Q: What is the target, and where does the binder sit on it?

A: The target is a CheW-like domain-containing protein from Pseudomonadota. The site combines a largely hydrophobic patch of strands with the surrounding loops. All structures and binding effects discussed here are predicted by computation, not measured.

Q: The target sequence is: MNELPSAWLKPSEALNRPLNRQVDDRIHGLTHVQVNRRLGFHVGNIGLLIGERAISELREWVTLCPIPNTAHWLMGIINLRGNLIPVFDLNLLLGLERTAEKKKRMLLILGQGEEAGGIVIDDLPIHIALTALDRLETIPPLPAAIKPFATVAYEKNGEVWFNFEHKGFFESLATRVAV

The starting design, a 94-residue minibinder, is: DLFEFLKDRLRDTVKEMGGSEKEVEEVIKILNEVEKNASKLKKKKRIKYLEEKYKEIEKVVKRIEEKAGPSESLVKQFFLVVRFFFLPFLNSPN

Here is the predicted structure of the unmutated complex.
């Protein structure tokens, strides 16, 4: 059996306070706050942040090919440059109310190739500048269907924004369209 | 129409995966049988029928995978379209 190294158990090193380094790191960190510019969109009252490396494309509404006998939140499919992309109405999926106000519908395409999915949006995506200081420690409540894919949240200018893990979310929907 | 559109896409995807014309014909024959027969079955028998036909398609694709080694993403794309094809029959009212 190996004996524990006595060097890492020494009382002076166990006190473990290299004050100069810790202070220097804290001061340096405070002077270099990284601003992370994100793109966000809304589904009802829920703000969602597009993944930092995610491919996104905004398109005007086009005629979809509906699929009979499927969930009402699956609007249909489109052919985007040779790939079939399902289009989802997340307000219907999550049981959120739409405003009675007429709005121009658009399609937000997230991902590429066979992993891409379309989302019906009513408002243009916006840019949001976030820092680590904007991150919330307690995640606000979300509908069960999206909660596993939105586990990090930020607050900026009185609004809450959730990281949206679109790839896993779309995969989860594929198992639910055949209700 | 939806089913012809999906069959055309599936023909192209079988070819892209490296499938032969015979394998294209095998897949399309299975889809034609599903289209013809699935709605005539009651729900319990229909689901079992669709599972059997899905497994037949899996066998064809497995042979293609062993011979041609298509990318995992292309195989996933193929089965996504097959699932779109099957959806109307899974939820048929009768």
């Amino acid at each position: 059996m190996n004996e524990l190294p006595s060097a890492w158990l020494k009382p002076s090193e166990a006190l473990n306070r290299p004050l100069n380094r810790q202070v220097d790191d804290r001061i340096h960190g405070l002077t270099h706050v990284q601003v992370n510019r994100r793109l966000g969109f809304h589904v009802g009252n829920i703000g969602l942040l597009i993944g930092e490396r995610a491919i996104s494309e905004l398109r005007e509404w086009v005629t979809l090919c509906p699929i009979p006998n499927t969930a009402h939140w699956l609007m249909g499919i489109i052919n985007l440059r040779g790939n079939l992309i399902p289009v989802f109405d997340l307000n219907l999926l999550l049981g959120l109310e739409r405003t009675a106000e007429k709005k121009k519908r658009m399609l937000l395409i997230l991902g590429q190739g066979e992993e891409a999915g379309g989302i019906v949006i009513d408002d243009l995506p916006i840019h949001i500048a976030l820092t680590a200081l904007d991150r919330l420690e307690t995640i606000p409540p979300l509908p069960a269907a999206i909660k596993p894919f939105a586990t990090v949240a930020y607050e900026k200018n009185g609004e809450v924004w959730f990281n949206f893990e679109h790839k896993g979310f779309f995969e989860s929907l594929a198992t639910r369209v055949a209700v | 129409d939806l089913f012809e559109f999906l069959k055309d896409r599936l023909r192209d995807t079988v070819k892209e995966m490296g499938g032969s014309e015979k394998e294209v014909e095998e897949v399309i024959k299975i889809l034609n049988e599903v289209e013809k027969n699935a709605s005539k079955l009651k729900k319990k028998k229909r689901i079992k029928y669709l599972e059997e036909k899905y497994k037949e398609i899996e066998k064809v694709v497995k042979r293609i995978e062993e011979k041609a080694g298509p990318s995992e993403s292309l195989v996933k794309q193929f089965f996504l379209v097959v699932r779109f094809f099957f959806l109307p029959f899974l939820n048929s009212p009768n």

Each mutant is compared with the parent sequence, meaning the best design so far. What happens on changing binder leucine 2 to valine?

A: Leu2, in helix 1, rests against target Cys65 and Ile67. Predicted binding is essentially unchanged, so the parent sequence stays. Valine keeps Cys65 and trades Ile67 for target Pro68, suggesting that a smaller aliphatic side chain serves about as well.

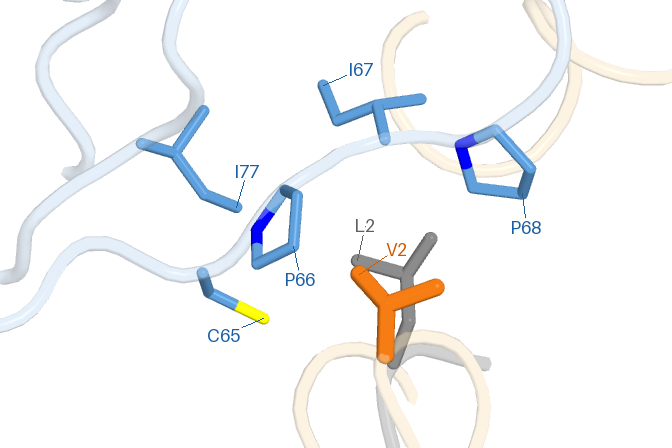
Binder leucine 2 to valine beside target Cys65, Ile67 and Pro68, with the old side chain gray, the new one orange and target residues blue. The close-ups each come from a single predicted structure, whose polar contacts are dashed; only those that persist from model to model count as bonds in the text.

Q: What about binder leucine 80 to lysine?

A: Leu80, in helix 4, only grazes target Leu84 and Glu114. Predicted binding is improved, and the edit is kept. Lysine hydrogen-bonds to the backbones of both residues and lies along Glu114. Its long, amine-tipped chain probably satisfies carbonyls that leucine cannot. Elsewhere, binder Leu87 gains target Ile67, while binder Arg9 loses its contact with target Leu84 and binder Gln77 its hydrogen bond to target Asn83.

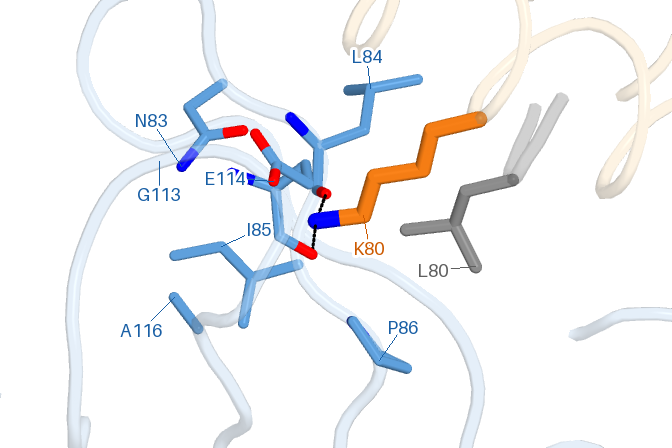
Binder leucine 80 to lysine, with target Leu84, Glu114 and Ala116.

Q: And binder proline 88 to phenylalanine?

A: Pro88, in helix 4, nestles against target Ile67 and Pro68, and its backbone hydrogen-bonds to target Asn69. This mutant is a far poorer predicted binder and is set aside. It cannot be placed reliably on the target, so its contacts are unknown. The large ring may not fit where proline does.

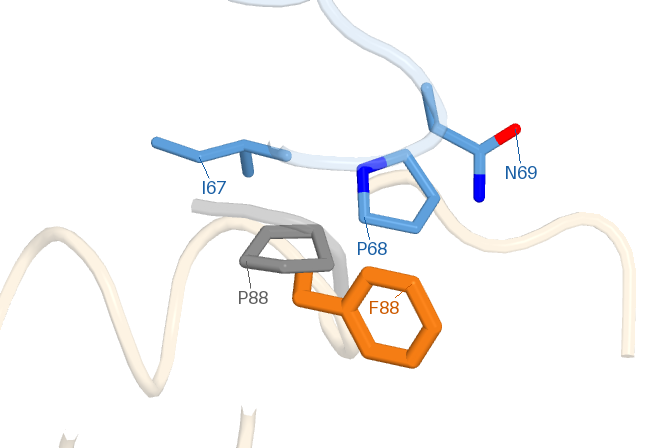
Binder proline 88 to phenylalanine, with target Ile67, Pro68 and Asn69.

Q: How does binder asparagine 91 to histidine fare?

A: Asn91, at the end of helix 4, touches target Asn69 and Ala178 and hydrogen-bonds to the Asn69 backbone. Predicted binding is reduced, so asparagine stays. Histidine contacts target Ala178 and Val179 but gives up that hydrogen bond, which is the likely cost.

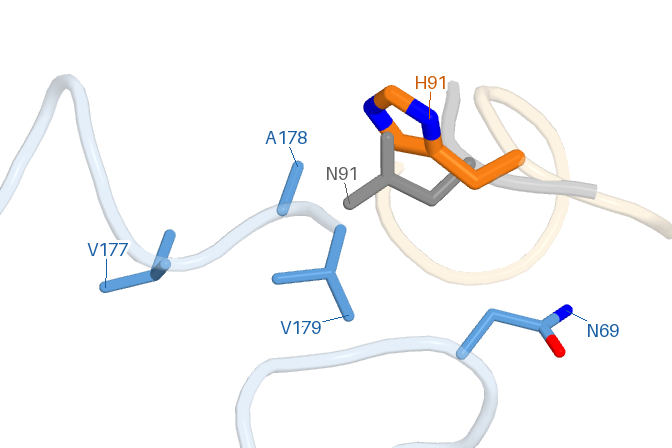
Binder asparagine 91 to histidine, near target Asn69, Ala178 and Val179.

Q: What does binder valine 81 to alanine do?

A: Val81, in helix 4, leans on target Leu84. The mutant is a better predicted binder and becomes the parent sequence. Alanine hardly reaches Leu84, but binder Phe5 gains contacts with target Cys65 and Ile77. Removing bulk may let helix 1 settle more snugly on the hydrophobic patch.

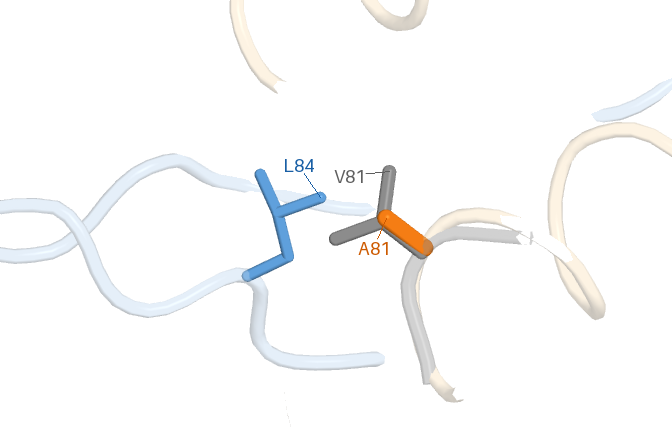
Binder valine 81 to alanine, beside target Leu84.

Q: What about binder asparagine 91 to tyrosine?

A: In this parent sequence, Asn91 touches target Asn69 and hydrogen-bonds to the backbones of target Asn69 and Val177. The edit reduces predicted binding and is dropped. Tyrosine touches target Asn69, Thr70, Val177 and Ala178, and bonds to the backbones of target Arg176 and Ala178. These additions apparently do not replace the Asn69 backbone bond, which histidine also loses.

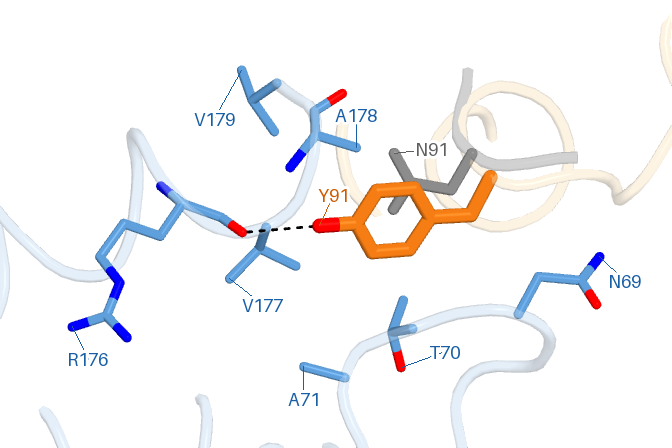
Binder asparagine 91 to tyrosine, among target Asn69, Thr70, Arg176, Val177 and Ala178.

Q: And binder serine 92 to glutamate?

A: Ser92, in the loop after helix 4, just brushes target Asn69. Predicted binding is improved, and glutamate is carried forward. It makes the same faint contact, while binder Asn91 loses its hydrogen bond to target Val177. The contacts do not explain the gain.

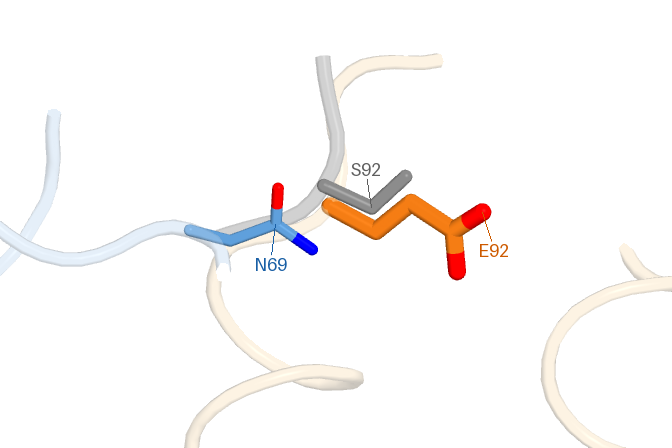
Binder serine 92 to glutamate, near target Asn69.

Q: What happens with binder leucine 2 to tryptophan?

A: Leu2 now sits against target Cys65, Ile67 and Ile77. Predicted binding is greatly reduced, so leucine remains. Tryptophan keeps those partners and adds target Pro68, but other pairs separate: binder Phe5 from target Asn79, binder Phe84 from target Ile67, and binder Lys76 from its salt-bridge partner, target Glu114. The bulky indole probably pushes the rest of the interface out of position.

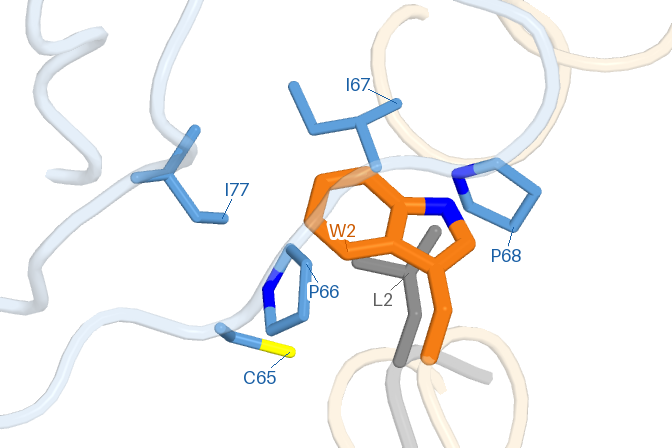
Binder leucine 2 to tryptophan, with target Cys65, Ile67, Pro68 and Ile77.

Q: What does binder proline 88 to phenylalanine do in the current parent sequence?

A: Pro88 still meets target Ile67 and Pro68, with its backbone bonded to target Asn69. The result is again a far poorer predicted binder, and proline stays. Phenylalanine retains only the Pro68 contact. Proline's compact ring likely lets the binder backbone approach this loop closely enough to hydrogen-bond.

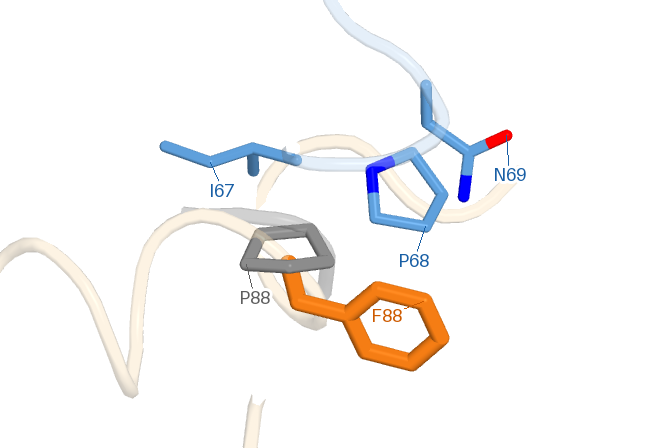
Binder proline 88 to phenylalanine, beside target Ile67, Pro68 and Asn69.

Q: How about binder phenylalanine 84 to leucine?

A: Phe84, in helix 4, spans target Ile67, Ile77, Leu84 and Pro86. Predicted binding is reduced, and the edit is not kept. The new leucine reaches only target Ile77 and Leu84, so it seems too small to cover the patch. Binder Lys76 also loses its salt bridge, and binder Leu87 its contact with target Ile67.

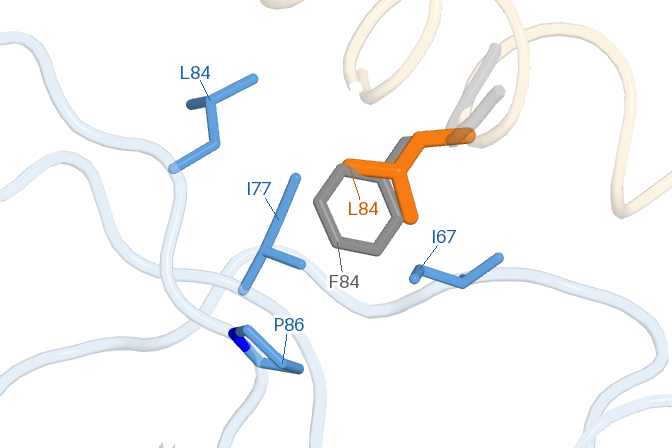
Binder phenylalanine 84 to leucine, with target Ile67, Ile77, Leu84 and Pro86.

Q: And binder phenylalanine 5 to threonine?

A: Phe5, in helix 1, lies across target Cys65, Ile77, Asn79 and Leu84. This mutant is a much poorer predicted binder, so the parent sequence stands. Threonine makes no lasting contact with the target, presumably because it is too short and polar to replace the ring.

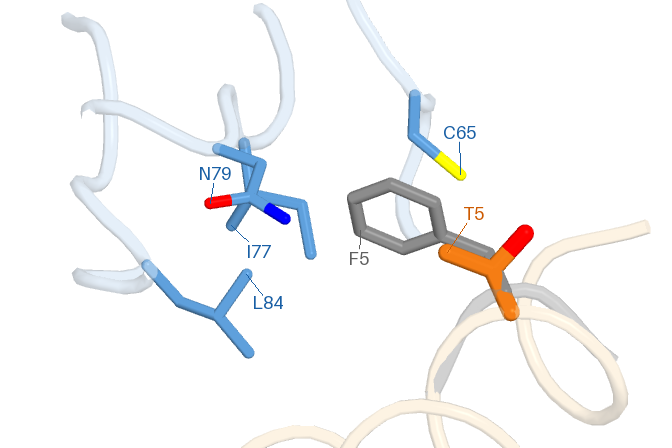
Binder phenylalanine 5 to threonine, with target Cys65, Ile77, Asn79 and Leu84.

Q: What about two binder edits together, leucine 6 to valine and glutamate 92 to glutamine?

A: Leu6, in helix 1, only skims target Ile77 and Leu84, as Glu92 does target Asn69. Together the edits improve predicted binding, and both enter the parent sequence. Val6 settles against target Leu84, while Gln92 stays at the fringe of Asn69. Binder Leu2 gains target Pro68, and binder Gln77 gains target Gly113 and Glu114. The smaller valine may help the helices seat, but neither edit can be credited alone.

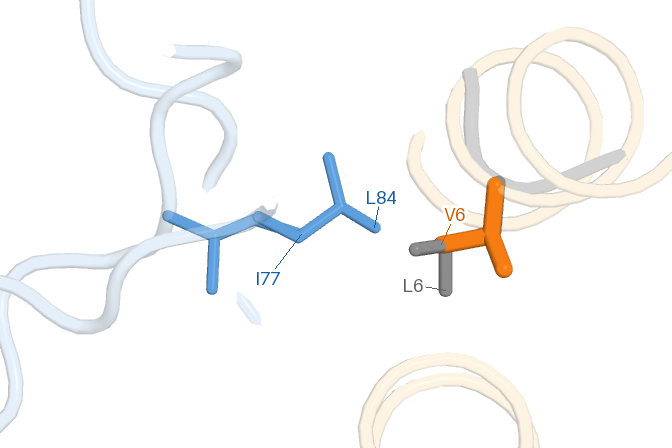
Binder leucine 6 to valine near target Ile77 and Leu84, with the old binder overlaid on the new pose.

Q: How does binder asparagine 91 to arginine compare?

A: Asn91 contacts target Asn69 and Ala178 and bonds to the Asn69 backbone. Predicted binding is about unchanged, and asparagine is retained. Arginine touches target Asn69 and Val179 and hydrogen-bonds to both backbones. Preserving the Asn69 bond may be why it is tolerated where histidine and tyrosine are not.

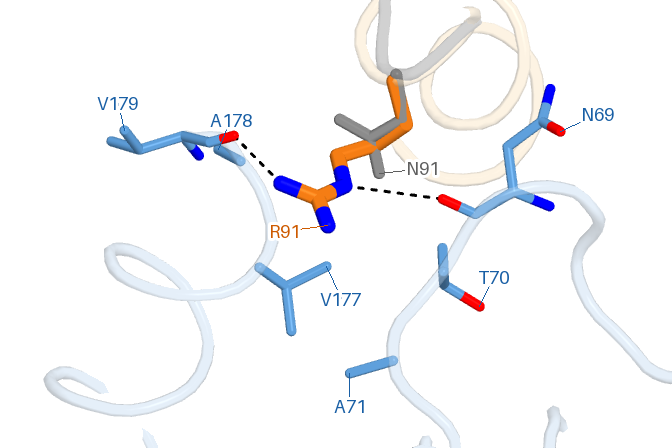
Binder asparagine 91 to arginine, among target Asn69, Ala178 and Val179.

Q: What if binder proline 88 to threonine is combined with asparagine 91 to leucine?

A: Pro88 rests on target Ile67 and Pro68, Asn91 touches target Asn69 and Ala178, and both hydrogen-bond to Asn69. Predicted binding is sharply reduced, and neither edit is kept. Thr88 hydrogen-bonds to Pro68 and Asn69 but leaves Ile67. Leu91 touches target Asn69, Thr70, Val177 and Ala178, yet its side chain cannot hydrogen-bond. Binder Leu2 also loses target Pro68 and Ile77, and binder Gln77 loses target Gly113. Losing proline's fit and asparagine's bond could both matter, though their effects cannot be separated here.

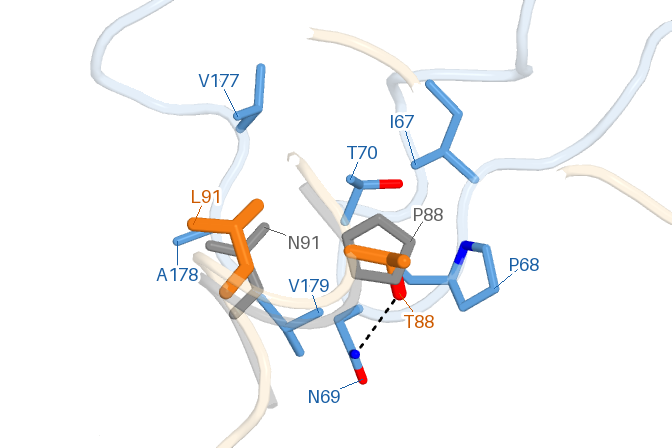
Binder proline 88 to threonine and asparagine 91 to leucine, with target Ile67, Pro68, Asn69, Thr70, Val177 and Ala178.

Q: What does binder phenylalanine 84 to serine do?

A: Phe84 covers target Ile67, Ile77, Leu84 and Pro86. Serine gives a far poorer predicted binder, so phenylalanine stays. Only a glancing contact with Ile67 survives, and binder Gln77 parts from target Gly113 and Glu114. Alongside the milder loss with leucine, this suggests that the position depends on hydrophobic bulk.

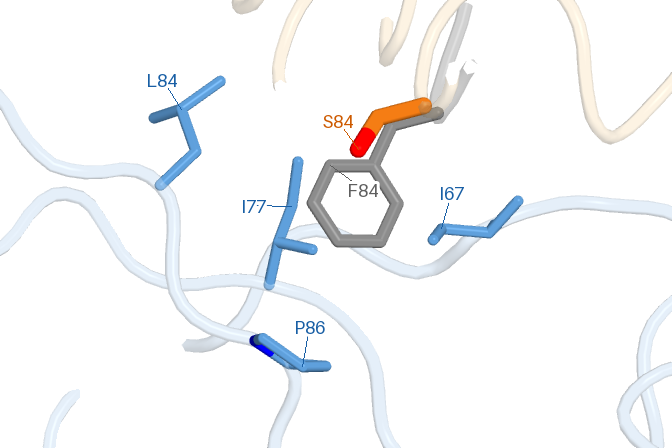
Binder phenylalanine 84 to serine, with target Ile67, Ile77, Leu84 and Pro86.

Q: And binder phenylalanine 5 to tyrosine?

A: Phe5 now contacts target Cys65, Ile77, Ile78, Asn79 and Leu84. Predicted binding is roughly unchanged, leaving the parent sequence in place. Tyrosine keeps Cys65 and Ile77 and hydrogen-bonds to the Asn79 backbone, which may offset its narrower packing.

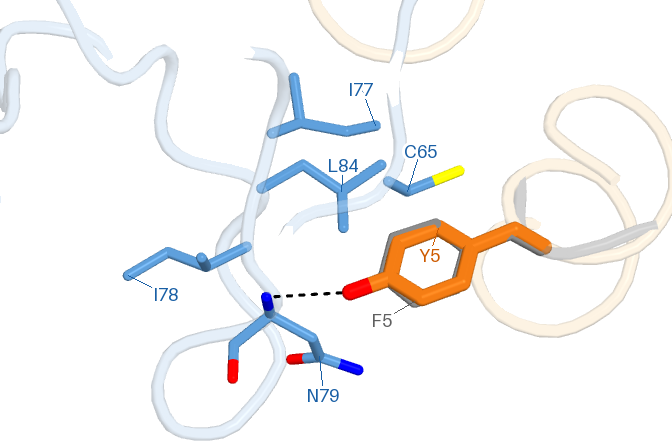
Binder phenylalanine 5 to tyrosine, with target Cys65, Ile77, Ile78, Asn79 and Leu84.

Q: Which design is best overall?

A: It is the one carrying leucine 6 to valine, leucine 80 to lysine, valine 81 to alanine and serine 92 to glutamine. It is a far better predicted binder than the start, and its interface is modelled with confidence.

Its sequence is: DLFEFVKDRLRDTVKEMGGSEKEVEEVIKILNEVEKNASKLKKKKRIKYLEEKYKEIEKVVKRIEEKAGPSESLVKQFFKAVRFFFLPFLNQPN

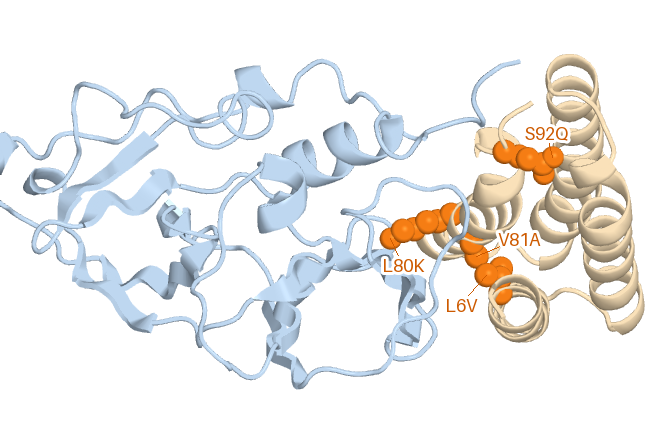
The whole final complex, with the target pale blue, the binder pale orange and side chains that differ from the start as orange spheres.

Q: What does this target want from a binder?

A: The predictions favor aromatic rings from helices 1 and 4 over the patch around target Ile77 and Leu84: phenylalanine at binder position 84, and phenylalanine or tyrosine at 5. Around them they favor modest side chains, with leucine or valine at binder position 2 and alanine at 81. Binder Val6 and Gln92 are supported only as a pair.

At the edges, they favor hydrogen bonds to particular backbone groups. Binder Lys80 reaches target Leu84, Glu114 and Ala116, while asparagine or arginine at binder position 91 reaches target Asn69. Binder Pro88 fits closely against that same Asn69 loop.

The predictions argue against small polar residues at binder positions 5 and 84, bulky aromatics at 2 and 88, and side chains at 91 that give up the bond to the target's Asn69 backbone, even when they add contacts elsewhere.